The target is a bacterial toxin of the BrnT family: MDFDWALFQGQGVTVEEVSESFEDPFCIRLLPDRGAIAEHSRYFCLGMTLRGKGVFSVYSTNGKQVKVLAARTMAEEETFFYNRKAREYL

The starting binder is a 118-residue nanobody: EVQLVESGGGLVQPGGSLTLSCAASGFTFSDNIMAWYRQAPGKKRELVAAIINAVLAVYMDSVKGRFTISRDNAKNSVYLQMNSLRAEDTAVYYCARTDYFGSPKRSWGQGTLVTVSS

The predicted pose of the binder on its target:
């Protein structure tokens, strides 16, 4: 995964933790539905670090590079969503 | 100022239906994950359903198939359709939001009481 950290704003997570969460084989990548047409390039990633820390990230991409705009630990509802969607496919 | 105002609670018999509504203001509604939580007497508050966008929703096991969460971003509102209600669904129901950007803080409404009883 090729990242651009120039705009990164992390809350309780490091660059390494965000990187790990994007490489989680069960990570969930989402488009927001509001304003999602050509004017929105914003995506969301729900992924776990190697140590099991849940990370919620906001990113954009040009198809080659992922530009992480913000990241934080998962809230309870995000953790619930991740656990239900990702792990139920095992 | 962030406000979440729940409505639609009431007394209903088992097997009945209710629709809860949550009117939101003071934030960019479409940049938030919306959720319904509930708290029964003597129990911890628990997540019932969450909706990330207009199509992606998750539910706790005991309500899956009976409850449907939805959102109307144009009306800044989130809804919980509750069907086939059971006595165990009796609780105060809370609307909650979590900002996608820059804020770890969850905001809550004041709650609306749902009582399922004969």
């Amino acid at each position: 995964m090729d990242f651009d950290w120039a705009l990164f704003q992390g809350q309780g997570v490091t660059v390494e933790e965000v990187s790990e969460s994007f490489e989680d084989p069960f990570c969930i990548r989402l488009l927001p539905d509001r304003g999602a047409i050509a004017e929105h390039s914003r995506y969301f990633c729900l992924g776990m670090t190697l140590r099991g820390k849940g990370v919620f990230s906001v990113y954009s991409t040009n198809g080659k590079q992922v530009k992480v705009l913000a990241a934080r630990t998962m809230a309870e509802e995000e953790t619930f969503f991740y656990n239900r969607k990702a792990r139920e496919y095992l | 100022e962030v406000q979440l105002v729940e409505s639609g609670g009431g007394l209903v018999q088992p097997g009945g239906s209710l629709t809860l509504s949550c009117a939101a203001s003071g934030f960019t509604f479409s940049d938030n994950i919306m959720a319904w939580y509930r708290q029964a007497p003597g129990k911890k508050r628990e997540l019932v359903a969450a909706i990330i966008n207009a199509v992606l929703a998750v539910y706790m096991d005991s309500v899956k198939g009976r409850f449907t969460i939805s959102r109307d971003n144009a009306k800044n509102s989130v809804y919980l359709q509750m069907n086939s209600l059971r006595a165990e669904d009796t609780a105060v129901y809370y609307c909650a939001r979590t900002d996608y950007f820059g804020s770890p803080k969850r905001s809550w409404g004041q709650g609306t009481l749902v009582t399922v009883s004969s």

The site spans a helical stretch of the target, where F80 and F81 sit between acidic E76, E77 and E78 and basic R84 and K85. Nearby strands and loops add hydrophobic L30, F44 and F56 and polar Q11, D33, R42 and R72.

All structures and binding effects here come from computation, not measurement. Residues are numbered sequentially along each chain, without an antibody scheme. Each variant is compared with the working design, the best one so far.

Is binding to the target enhanced by the N53S/S103F variant?

Prediction: No, diminished. The replacements shorten a polar side chain in CDR2 and add an aromatic ring to CDR3. Neither the start nor the variant can be placed reliably on the target, so contacts cannot explain the decline.

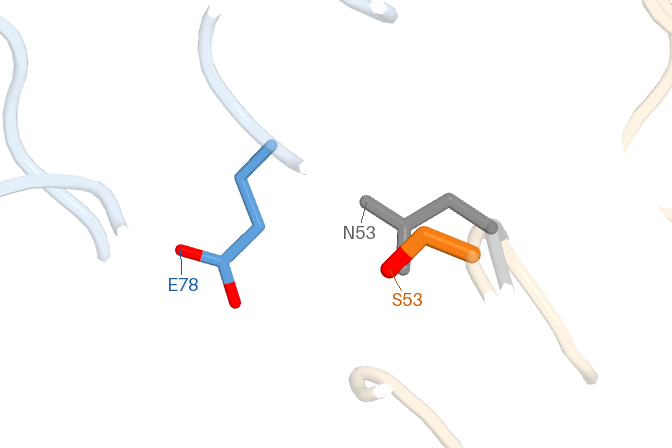
N53S near target E78, with the old binder laid onto the new pose; close-ups show the old side chain in gray, the new in orange and target residues in blue. Here and below, any dashes link polar atoms that lie close in one sampled model; the text counts only contacts that most of the models share.

If I introduce N53R, does binding go down?

Prediction: No, it holds steady. The model does now settle on a pose, in which the arginine forms a salt bridge with target D33, hydrogen bonds to the backbone of L31 and R42, and lies against P32 and F44. These plausible contacts bring no clear advantage, so the start remains the working design.

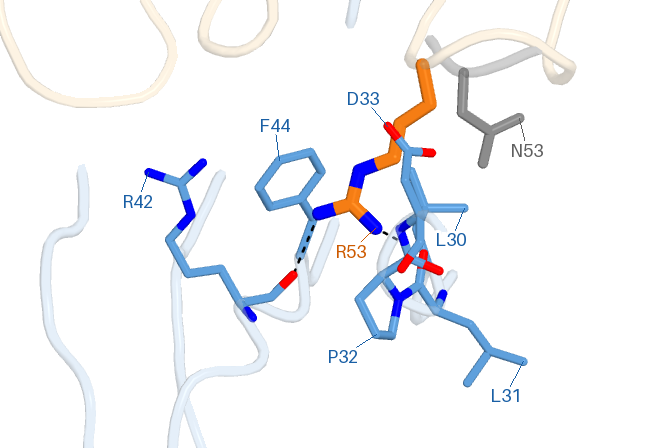
N53R among target L31, P32, D33, R42 and F44.

Is the effect of F101L on affinity positive, negative, or null?

Prediction: Negative. Leucine keeps this CDR3 position hydrophobic but gives up the ring. That may signal a preference for an aromatic side chain, though neither design offers a dependable pose to check. F101 stays.

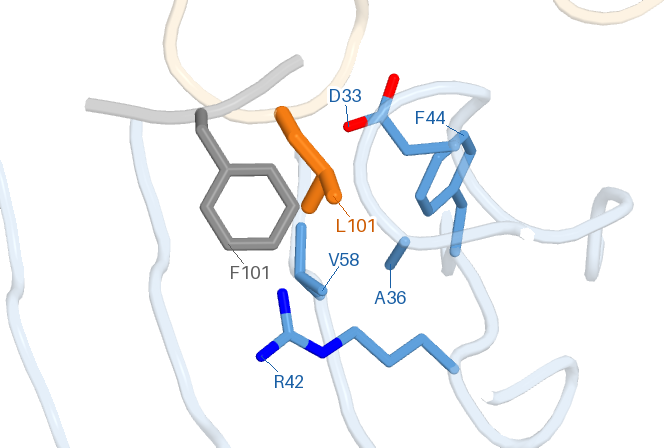
F101L near target D33, R42, F44 and V58.

Does I52F enhance binding?

Prediction: Yes, it is enhanced. Where the start had no well-defined placement, this variant rests its new CDR2 phenylalanine against target E78 and F81. The broader side chain may help seat the loop on the helix. I52F enters the working design.

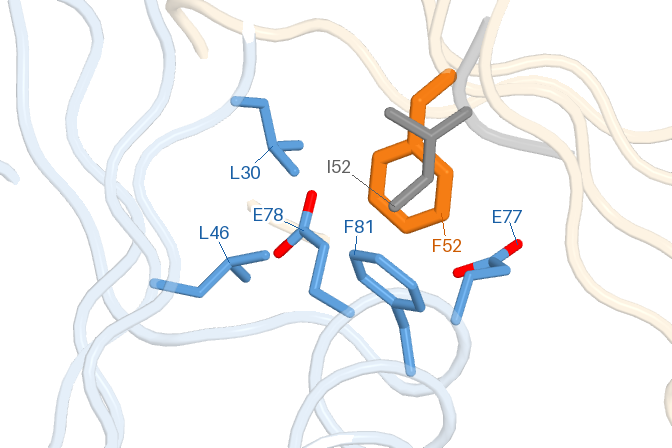
I52F beside target L30, L46, E77, E78 and F81.

So if I introduce N53R/G102R, does binding go down?

Prediction: Yes, it drops sharply. In the working design, binder N53 hydrogen bonds to the backbone of target L31, and the backbone of G102 in CDR3 bonds to target R72. The variant has no reliable pose and is set aside. Since N53R was neutral earlier, repulsion between the new R102 and target R72 is a reasonable suspect, but this pair cannot establish it.

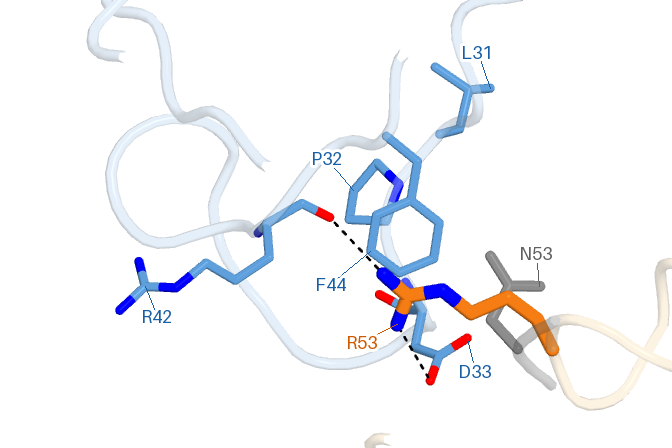
N53R with target L31, P32, D33, R42 and F44.

Is the effect of T98W positive, negative, or null?

Prediction: Strongly negative. T98 in CDR3 only grazes target R72, A75 and E77, yet tryptophan here leaves the whole placement uncertain. Light contact need not mean spare room, and the large ring probably does not fit. Threonine is kept.

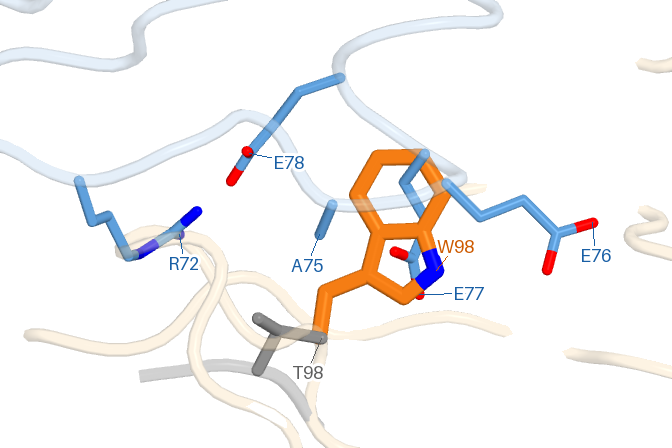
T98W laid onto the earlier design's pose, near target R72, A75 and E77.

Is binding enhanced by the L56I/Y100W variant?

Prediction: No, essentially unaltered. In CDR2, isoleucine keeps leucine's contact with target F81 but loses L30. In CDR3, tryptophan covers target R42, F44 and F56 as tyrosine did, although backbone hydrogen bonds from binder positions 100 and 30 disappear. Similar side chains seem tolerated, but neither is carried forward.

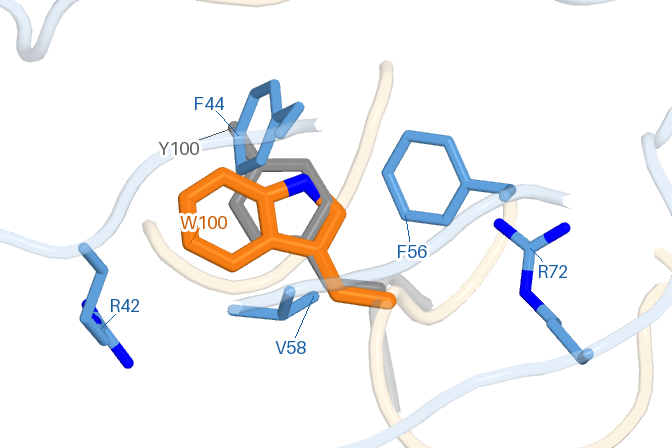
Y100W with target R42, F44, F56, V58 and R72.

If I introduce I33T/Y59W, does binding fall?

Prediction: Yes, it falls a long way. Beforehand, I33 in CDR1 leans on target E78, and the backbone of Y59 in CDR2 hydrogen bonds to target R84. Afterward, no convincing pose emerges. Added polarity at 33 or added bulk at 59 could be responsible, and both replacements are dropped.

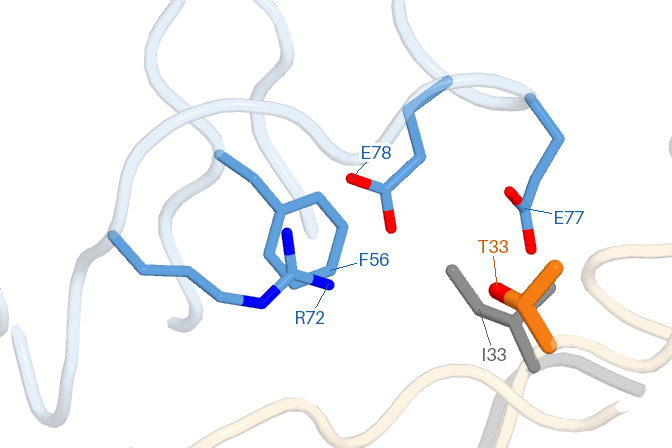
I33T near target F56, R72, E77 and E78.

Is the effect of V58A on affinity positive, negative, or null?

Prediction: Null. Alanine at this CDR2 position retains valine's contacts with target F80 and F81 and adds R84. In the binder's framework, L47 reaches target E76, M60 reaches target F80, and K64 no longer sits close to the target's like-charged R84. The changes look helpful but yield no net gain, so the working design keeps valine.

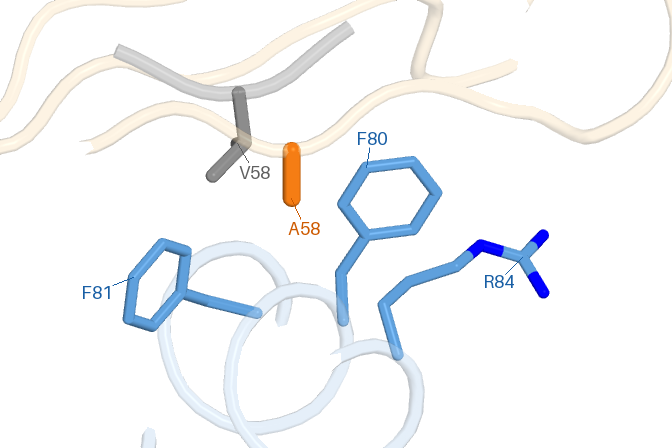
V58A against target F80, F81 and R84.

Is binding enhanced by I33V/G102Q?

Prediction: Yes, enhanced. The contacts do not show why. Valine only brushes target E78, where isoleucine was packed, and glutamine sits lightly by target Q11 and R72 without glycine's backbone hydrogen bond. Binder A35 and Y37 also lose contacts with the acidic stretch of the helix. Both replacements join the working design, their separate contributions unknown.

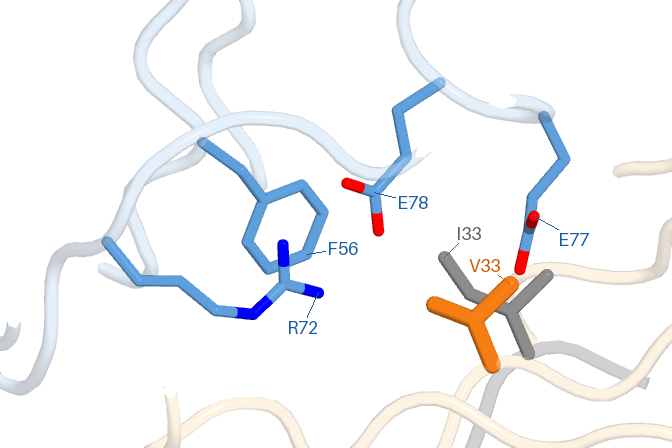
I33V with target F56, R72, E77 and E78.

So if I introduce V33L/F52K, does binding go down?

Prediction: Yes, it drops steeply. Binder F52 nestles among target F44, F56, E78 and F81, while V33 makes only glancing contact. Lysine would put a charge into that largely aromatic patch, and leucine might crowd position 33. Either could explain why the variant cannot be placed with confidence. The working design is unchanged.

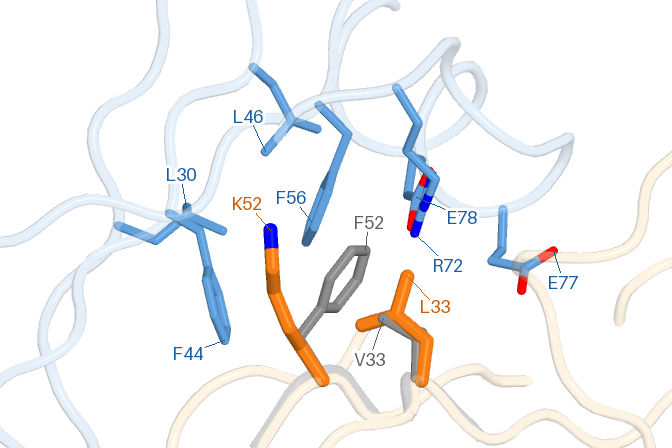
V33L/F52K laid onto the earlier design's pose, near target L30, F44, F56, E77 and E78.

Is the effect of Q102D/P104D positive, negative, or null?

Prediction: Positive. In CDR3, D102 hydrogen bonds to target Q11, which glutamine only skimmed, while D104 gives up proline's contact with target A75. Binder V33, A35 and Y37 gain contacts with target E76 or E77, though binder T98 loses its hold on target A75 and E77. Negative charge may suit a loop so near target R72, but no salt bridge appears for either aspartate. The pair is carried forward.

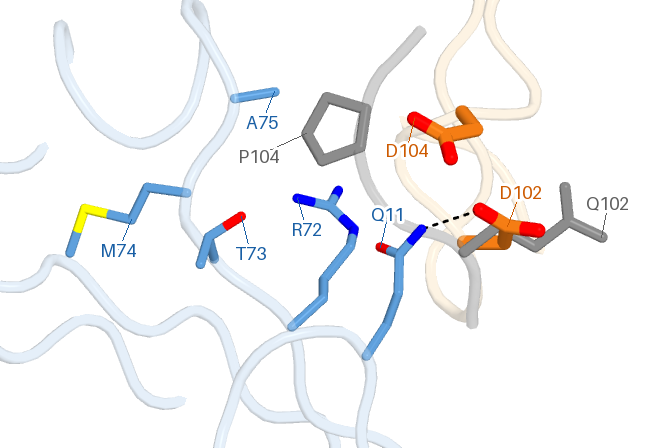
Q102D/P104D near target Q11, R72, M74 and A75.

Does the D31K variant enhance binding?

Prediction: No, it is greatly diminished. D31 in CDR1 forms a salt bridge with target R42. Lysine reverses the charge, probably turning attraction into repulsion, and the model no longer finds a trustworthy pose. As a lone replacement, this points directly to position 31, and the aspartate stays.

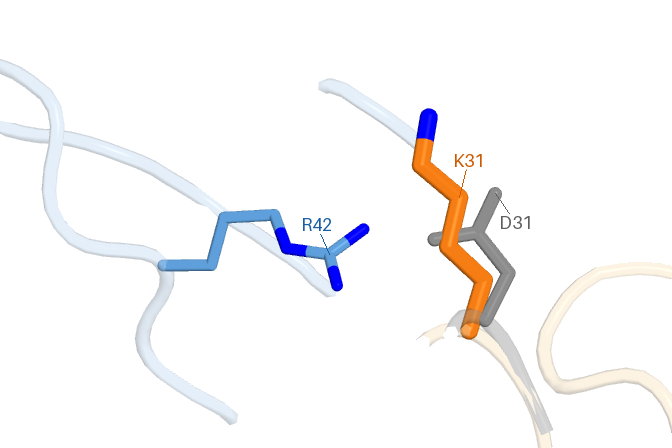
D31K laid onto the earlier design's pose, beside target R42.

If I introduce L56G/Y100L, does binding go down?

Prediction: Yes, by a large margin. Binder L56 touches target L30 and F81, while Y100 spreads across target R42, F44, F56 and V58 and bonds to R72 through its backbone. With both replaced, the pose becomes uncertain. Losing the ring is a plausible cause, but glycine could also loosen CDR2. Neither replacement is kept.

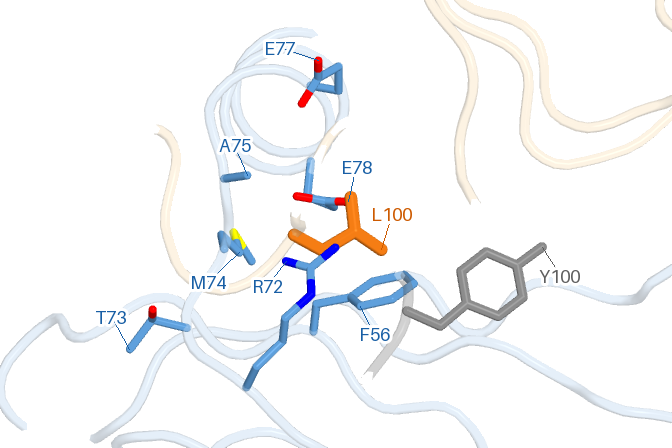
Y100L laid onto the earlier design's pose, with target F56, R72, A75, E77 and E78.

Is the effect of F52I/V58A on affinity positive, negative, or null?

Prediction: Positive. Isoleucine keeps phenylalanine's contacts with target F44, F56 and F81, trading E77 and E78 for hydrophobic L30 and L46. Alanine again adds target R84, while binder L47 meets target E76 and binder A50 and M60 meet target F80. A salt bridge from binder D61 to target R84 is lost.

Earlier, phenylalanine beat isoleucine and V58A alone was neutral, so context evidently matters. Perhaps the two smaller side chains let this version of the binder settle closer to the helix. Both enter the working design.

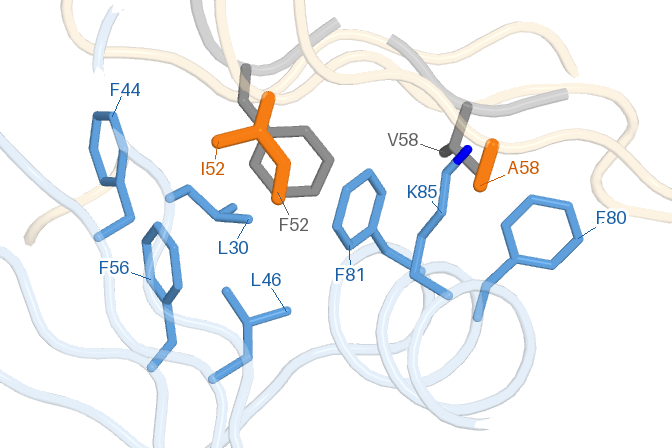
F52I/V58A among target L30, F44, L46, F56, F80 and F81.

Is binding to the target enhanced by L56A/F101Y?

Prediction: Yes, enhanced. Tyrosine preserves the ring's contacts with target V58 and A70 and adds a hydrogen bond to R42. Alanine still reaches target L30 and F81. Nearby, the backbone of binder A54 gains a hydrogen bond to target D33, and binder I52 exchanges target L46 for E78. The new hydroxyl, a better-seated CDR2 or both may be responsible, and the pair is kept.

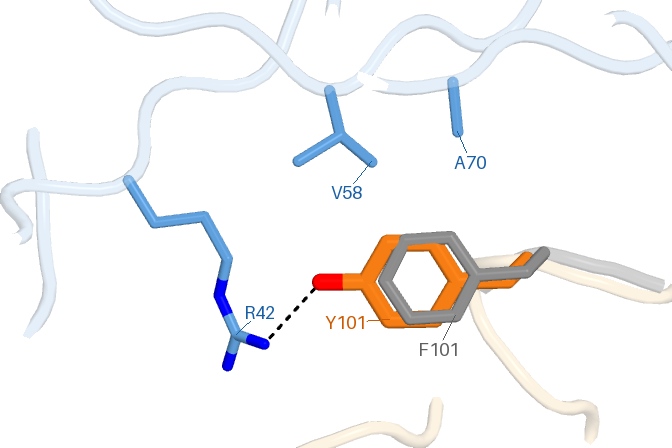
F101Y with target R42, V58 and A70.

That variant is the best overall and is predicted to bind far better than the start, with a confidently modelled interface. It carries I33V/L56A/V58A/F101Y/G102D/P104D, with position 52 back at isoleucine.

Its sequence is: EVQLVESGGGLVQPGGSLTLSCAASGFTFSDNVMAWYRQAPGKKRELVAAIINAVAAAYMDSVKGRFTISRDNAKNSVYLQMNSLRAEDTAVYYCARTDYYDSDKRSWGQGTLVTVSS

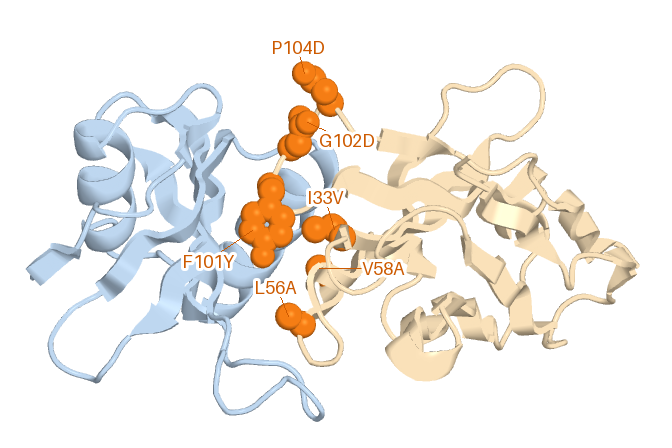
The final complex, with the target in pale blue, the binder in pale orange and side chains that differ from the start as orange spheres.

So what does this target want from a binder? The predictions favor a compact hydrophobic CDR2, with I52, A56 and A58 covering target L30, F56, F80 and F81. In CDR3 they favor aromatic rings: Y100 against target R42, F44 and F56, and Y101 against target V58 and A70, with a hydrogen bond to R42.

Around that core, they favor complementary polar groups. Binder D31 pairs with target R42, N53 with target D33, and D102, in a loop made more acidic, with target Q11. Modest side chains at binder positions 33 and 98, valine and threonine, meet target E77. The framework contributes too, with binder Y37 and R45 engaging target E76.

The predictions argue most directly against lysine at binder position 31, tryptophan at 98 and leucine at 101. Positive charge at 52 or 102, a polar residue at 33 and loss of the ring at 100 also look risky, though each appears only alongside another replacement. In CDR2, the preferred size seems to depend on the rest of the binder, so those positions are best judged together.